Engineer: The target is the exodeoxyribonuclease 7 small subunit from a Chloroflexota bacterium.

Target sequence: MTDRPLTDLSDDELAGRPFDELVVALQQVVQRLEAGSAGLEESIELYKQGLRLHSACEARLRQAELQISELGRRGVVGAEPEPPSGPADD

Starting nanobody: QVQLAESGGGLVQPGGSLRLSCSASGGWDSIGSMGWYRQAPGKQRELVASITMRGGGGTNYADSVKGRFTISRDNVEKRVYLEMNNLKPEDTAVYYCNALAELVDYWGQGTQVTVSS

In silico complex, binder last:
């Protein structure tokens, strides 16, 4: 097994990681950016990684909202399909 | 740099139990999350369980192991454990310890778990 920066993970690999881990990774990006010790190029790469992590977290929250909405719809006999509802994650 | 070492694997009969241990050296305080993954021959590596290393230690489990496996951490000994109960033949795999520290994924070398009658 090879140690790797998270930048080396594909989008599919990242999406398969636990949600709480994605949150930890996002917090690490923010902490690195807030510390102010990164140069311009490193800061841009950290920001890009933050956007990737945010998107992965957002997708997982959307899946959870869909799951919750589906549980609510199971009480409706002869259920009619409706678009999933819930807040979009920023 | 974090170095991870797994132990506790072995051969066990179906219904049996094992406890895997993962020691971390060279960076415990920088680790934000740890977990266990497994890979059976010819299959992709899959998440088994994970735990955050800060705060209250939020956990996550694969559906196939919920209720049977428990991940825990020991901050004094700088270890993470996977307690595996009611083992089934489909749990047979190499189990890898994983740690996320400072945006880098670290992996152990793996420990074999074999569940066979």
């Amino acid at each position: 097994m090879t140690d790797r920066p998270l930048t080396d993970l594909s989008d599919d690999e990242l999406a398969g990681r636990p949600f709480d881990e994605l949150v930890v990774a996002l917090q690490q990006v923010v902490q690195r950016l807030e510390a102010g010790s990164a140069g311009l190029e490193e800061s841009i790469e950290l920001y890009k990684q933050g956007l990737r992590l945010h998107s992965a977290c957002e997708a997982r929250l959307r899946q959870a909202e869909l799951q919750i909405s589906e549980l609510g719809r199971r009480g409706v006999v002869g259920a009619e399909p409706e678009p999933p509802s819930g807040p979009a994650d920023d | 740099q974090v170095q991870l070492a797994e132990s506790g694997g072995g051969l066990v009969q179906p219904g049996g139990s094992l406890r895997l241990s993962c020691s971390a050296s060279g960076g415990w305080d920088s680790i934000g999350s740890m977990g266990w993954y497994r890979q059976a021959p010819g299959k992709q590596r899959e998440l088994v369980a994970s735990i955050t290393m800060r705060g209250g230690g939020g956990t996550n489990y694969a559906d196939s192991v919920k209720g049977r496996f428990t991940i825990s951490r020991d901050n004094v000994e700088k270890r993470v454990y996977l307690e595996m109960n009611n083992l089934k033949p489909e749990d047979t795999a190499v189990y890898y310890c994983n740690a996320l520290a400072e945006l880098v994924d670290y992996w152990g070398q793996g420990t074999q778990v074999t569940v066979s009658s």

Analyst: All structures and binding outcomes here are computed predictions, not measurements.

Engineer: With each chain numbered sequentially, the first design edits the binder with G32V in CDR1 and S50D and R54L in CDR2. What happens?

Analyst: Predicted affinity falls sharply, so the starting nanobody remains the parent. In the parent, binder S50 rests against target P18, G32 grazes target V24 and Q28, and R54 just reaches target Q31. The edited binder has no reliable pose. A new carboxylate near the target's acidic D20 and E21 could be unfavorable, but the edits cannot be separated.

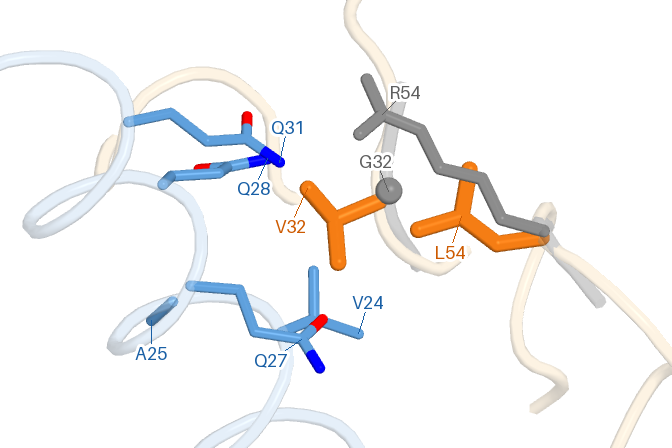
R54L and G32V are overlaid on the parent's pose near target V24, Q28 and Q31, with old side chains gray, new ones orange and target residues blue. These views use one predicted model apiece and draw its polar contacts as dashes; the text counts only contacts that most of the models share.

Engineer: What about D105N in CDR3?

Analyst: That is a large predicted loss. Binder D105 makes a backbone hydrogen bond with target R4 and a salt bridge with target R17, though it also lies near the like charge of target E21. Asparagine keeps the shape without the charge, and the binder can no longer be placed with confidence. It may give up the salt bridge while offering little in return.

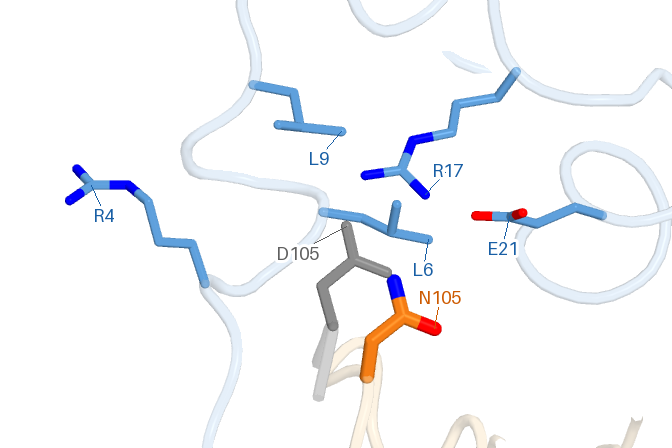
D105N is shown with target R4, L6, R17 and E21.

Engineer: How does R54Y in CDR2 fare?

Analyst: Predicted affinity rises sharply, and this design becomes the parent. Where arginine only brushes target Q31, tyrosine lies against target V24, Q27 and Q28 and hydrogen bonds to Q28 and Q31. The backbone of binder L100 also gains a bond to target Q28. A ring with a polar tip seems well suited to this helix face, where valine sits among glutamines.

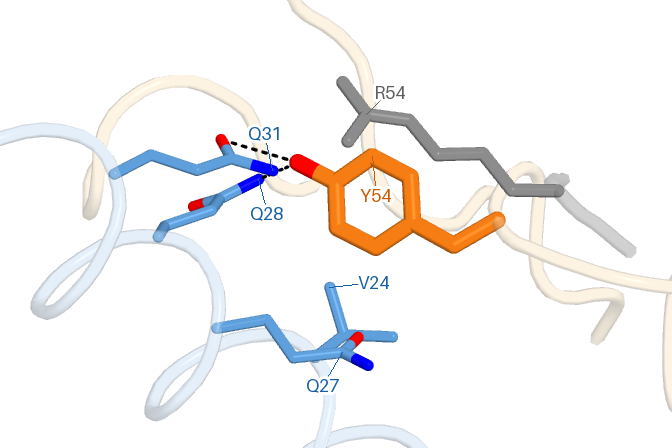
R54Y is shown with target V24, Q27, Q28 and Q31.

Engineer: And Y106E, at the end of CDR3?

Analyst: It is expected to reduce affinity greatly. Both side chains touch target D3, but glutamate puts a negative charge beside that aspartate, so repulsion is a likely cause. Farther away, binder Y54 loses its hydrogen bonds to target Q28 and Q31.

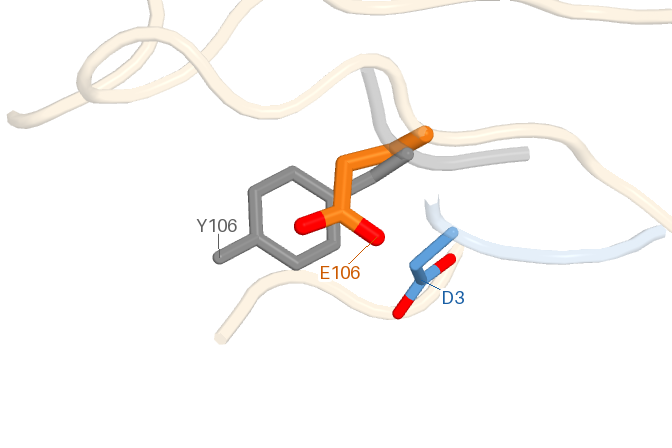
Y106E is shown beside target D3.

Engineer: What does I31L in CDR1 do?

Analyst: Predicted affinity decreases steeply. Binder I31 only skims target Q28, and leucine makes no lasting contact, so the local contacts explain little. The effect may be indirect, since binder Y54 loses its hold on target Q27 and Q28.

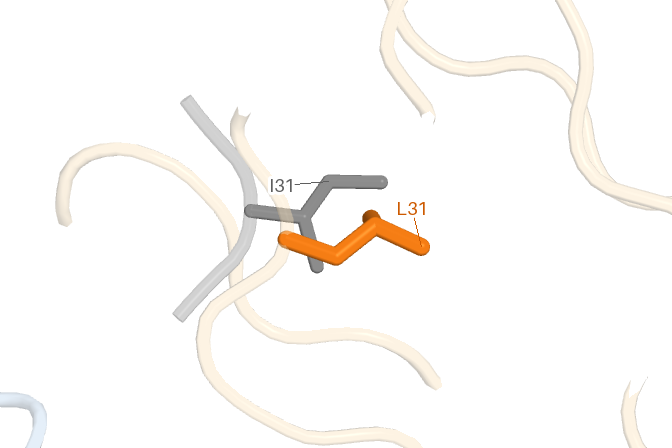
I31L is shown with no target residue close enough to draw.

Engineer: Also in CDR1, what about S33Y?

Analyst: It brings a predicted gain and joins R54Y in the parent. Serine touches only target V24, whereas tyrosine spreads across target P18, D20, E21 and V24. The larger side chain probably covers surface at the start of the helix that serine cannot reach. Binder S30 also gains a backbone hydrogen bond to target Q28.

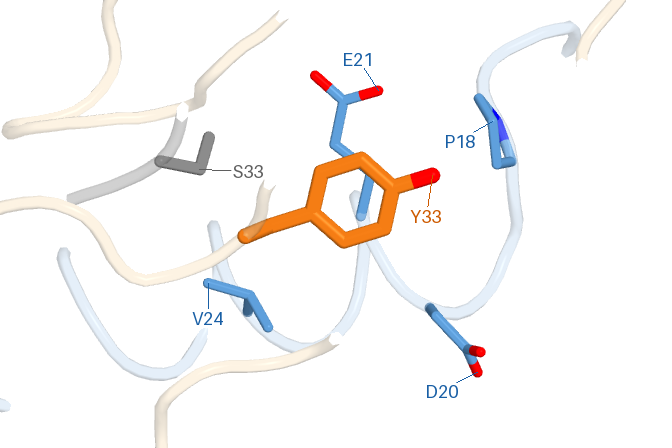
S33Y is shown with target P18, D20, E21 and V24.

Engineer: Suppose T52I and G58R in CDR2 come together with D105I in CDR3.

Analyst: Predicted affinity increases, and all three are carried forward. Binder I52 keeps threonine's contacts with target D20 and V24, while R58 forms a salt bridge to target D20 where glycine has no stable contact. Binder I105 retains the backbone bond to target R4 and trades the salt bridge for packing against target L6 and R17, also removing the like charge near target E21. Unlike asparagine, isoleucine may repay the lost charge with nonpolar contact, but no single edit can take the credit.

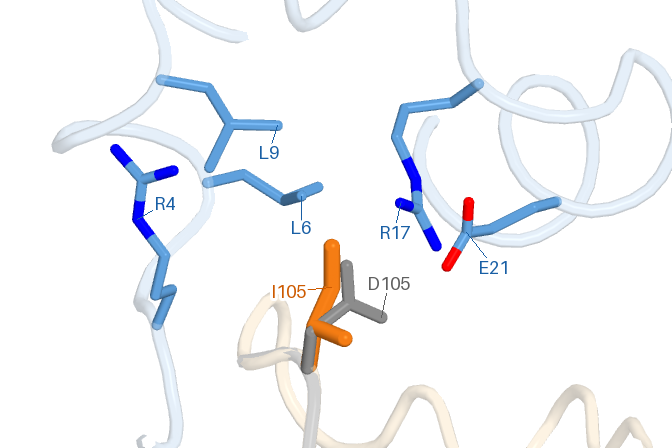
D105I is shown with target R4, L6, R17 and E21.

Engineer: What follows from S50F and Y54K in CDR2, plus I105L in CDR3?

Analyst: Predicted affinity falls, so the parent stands. Binder F50 reaches target D20, which serine does not, and L105 adds target E21 to isoleucine's contacts. However, binder K54 keeps none of tyrosine's packing or hydrogen bonds along the target helix. That is a plausible cause, though it is not isolated here.

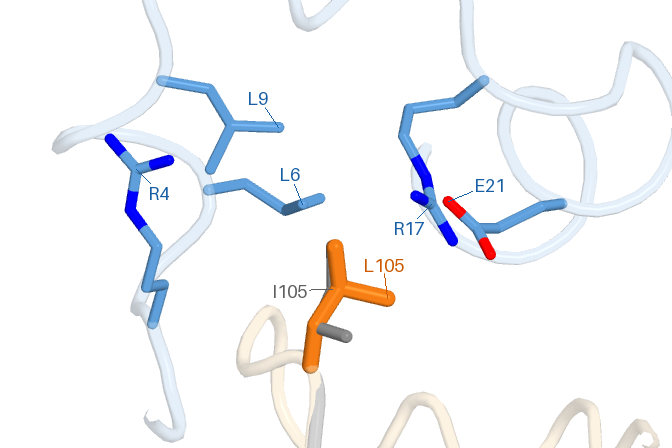
I105L is shown with target R4, L6, R17 and E21.

Engineer: How about L103Y in CDR3?

Analyst: The predicted loss is large. Binder L103 nestles against target A25, Q28 and V29, while its backbone bonds to target L6 and Q28. Tyrosine keeps those bonds but leaves target A25 and reaches target L46. Binder Y54 and L100 also lose hydrogen bonds, suggesting that the ring fits poorly and unsettles other contacts.

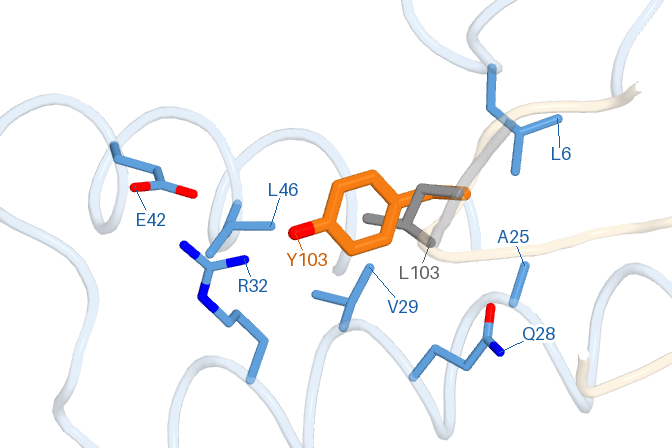
L103Y is shown with target L6, A25, Q28, V29 and L46.

Engineer: What if CDR3 takes A101Q, L103T and I105Q?

Analyst: Together they are expected to reduce affinity substantially. Binder Q101 loses alanine's faint contact with target Q28. The shorter T103 still touches target A25 but lets go of Q28 and V29. Binder Q105 gains a hydrogen bond to target E21 while giving up packing on target R17. Reduced nonpolar contact may be the shared problem.

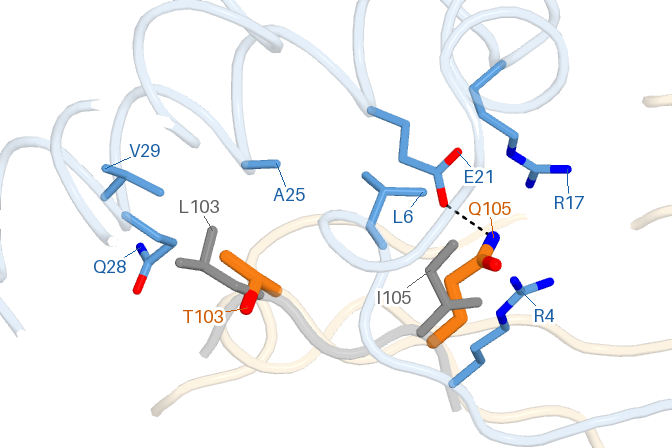
L103T and I105Q are shown with target L6, R17, E21, A25 and V29.

Engineer: And I52R in CDR2, with L100Y and A101Q in CDR3?

Analyst: Predicted affinity falls far below the parent's. In the parent, binder I52 meets target D20 and V24, A101 grazes target Q28, and L100 sits among target L6, E21, V24 and A25. Tyrosine might crowd that last site, but the design has no dependable pose, so the cause stays uncertain.

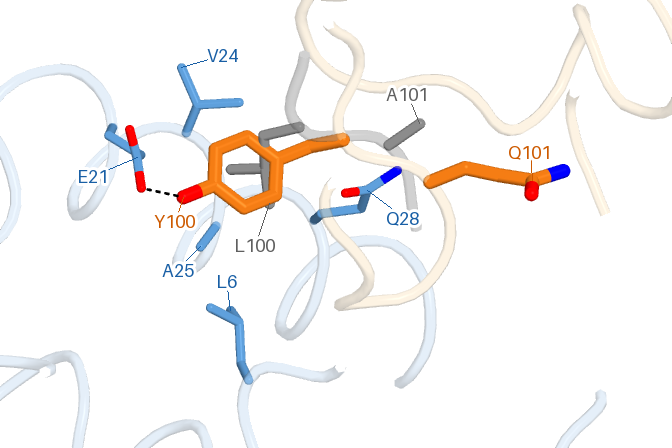
L100Y and A101Q are shown with target L6, E21, V24, A25 and Q28.

Engineer: What does L103F do in CDR3?

Analyst: Predicted affinity decreases. Like tyrosine, phenylalanine reaches target L46 and gives up target A25. The backbones of binder residues 100 and 103 also lose their bonds to target Q28. With both rings doing worse than leucine, shape seems to matter here as well as hydrophobicity.

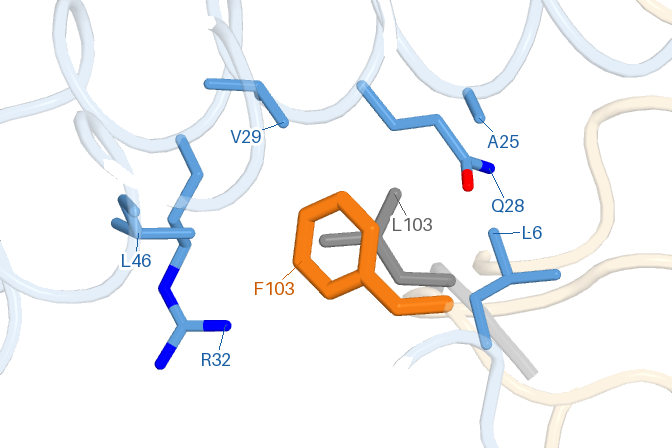
L103F is shown with target A25, Q28, V29 and L46.

Engineer: How does Y33K in CDR1 compare with the parent?

Analyst: It gives a predicted loss. Lysine might seem a match for target D20 and E21, but no salt bridge appears. It touches target E21 and V24 and loses tyrosine's contact with D20, while binder Y37 and I105 disengage from target R17. This patch appears to favor a broad ring over a flexible positive side chain.

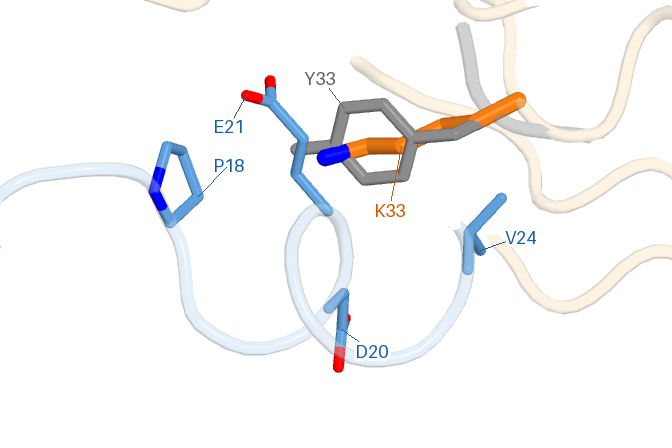
Y33K is shown with target P18, D20, E21 and V24.

Engineer: What about E102L, L103F and I105F, all in CDR3?

Analyst: This combination is expected to reduce affinity markedly. Binder L102 adds packing against target Q28, V29 and R32, but F103 leaves target A25 and Q28, and F105 loses the backbone bond to target R4 and the contact with R17. The added bulk may shift the loop. L103F is unfavorable alone, but the shares of the other edits are unknown.

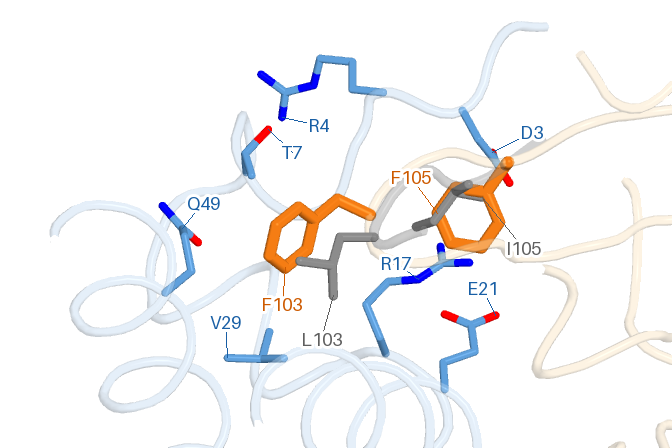
L103F and I105F are shown with target D3, R4, T7, E21, V29 and Q49.

Engineer: And E102T alone, in the same loop?

Analyst: Predicted affinity is essentially unchanged, and the parent keeps E102. Either residue bonds to target Q28 through its backbone, which probably explains why this side-chain swap matters little.

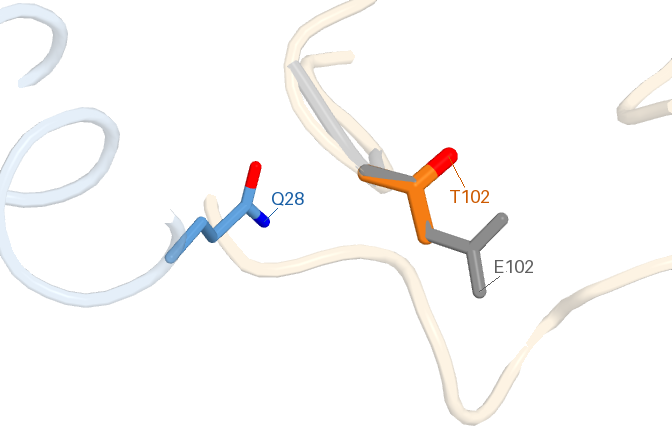
E102T is shown beside target Q28.

Engineer: What happens with Y33A in CDR1?

Analyst: A large predicted loss results. Tyrosine covers target D20, E21 and V24, whereas alanine scarcely reaches E21. Backbone bonds from binder S30 and L100 to target Q28, and from binder W107 to target D3, also disappear. Alongside serine and lysine, this suggests that the ring's coverage is what counts.

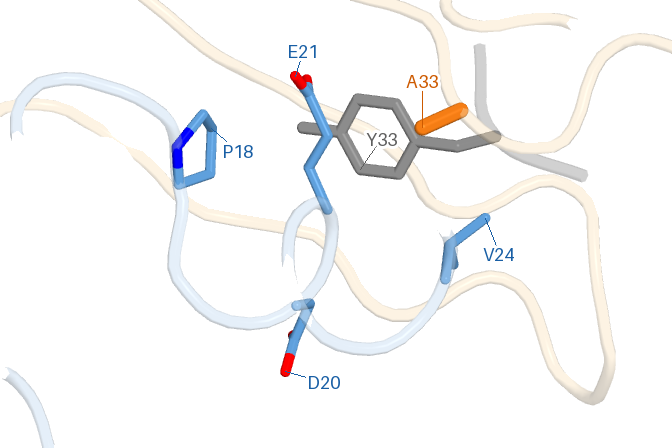
Y33A is shown with target P18, D20, E21 and V24.

Engineer: How about I52M in CDR2, with A101M and E102Y in CDR3?

Analyst: Predicted affinity falls. The edited positions keep their contacts: binder M52 with target D20 and V24, M101 faintly with target Q28, and Y102 with the same glutamine through its backbone. These do not explain the result. It may reflect hydrogen bonds lost elsewhere, from binder Y54 to target Q31 and from binder L100 and L103 to target Q28.

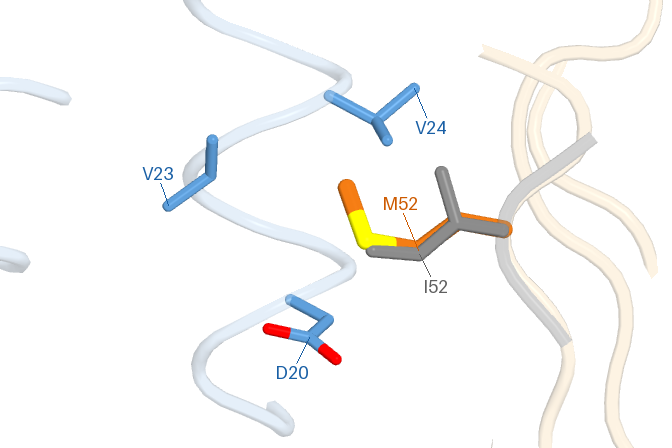
I52M is shown with target D20, V23 and V24.

Engineer: Which design is best overall?

Analyst: The one carrying S33Y, T52I, R54Y, G58R and D105I, which together are expected to enhance affinity greatly over the start.

Its sequence: QVQLAESGGGLVQPGGSLRLSCSASGGWDSIGYMGWYRQAPGKQRELVASIIMYGGGRTNYADSVKGRFTISRDNVEKRVYLEMNNLKPEDTAVYYCNALAELVIYWGQGTQVTVSS

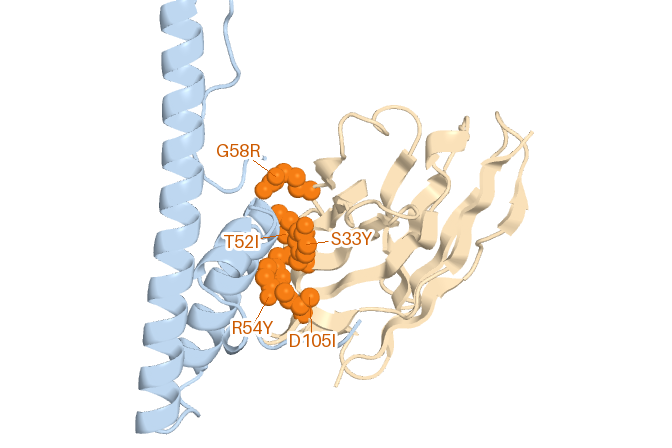
The final complex is shown with the target pale blue, the binder pale orange and side chains that differ from the start as orange spheres.

Engineer: What does this target want from a binder?

Analyst: The predictions favor broad coverage of the target helix from D20 to Q31. The clearest evidence supports tyrosine at binder position 33, over target D20, E21 and V24, and at position 54, where it combines packing with hydrogen bonds to target Q28 and Q31. At binder position 103, they favor leucine against target A25, Q28 and V29.

Binder I52, R58 and I105 are supported as a group, supplying branched nonpolar contacts and a positive charge for target D20. Binder L100 lies between target L6 and the helix, though it is never edited alone. The CDR3 backbone bonds to target R4, L6 and Q28, while framework residues Y37, L47 and W107 meet target R17, P18 and the N-terminus.

The predictions disfavor rings at binder position 103, small residues or lysine at 33, asparagine at 105, and glutamate at 106 beside target D3. Position 102 tolerates threonine, but even a conservative edit at the margin, such as I31L, can carry a large predicted cost.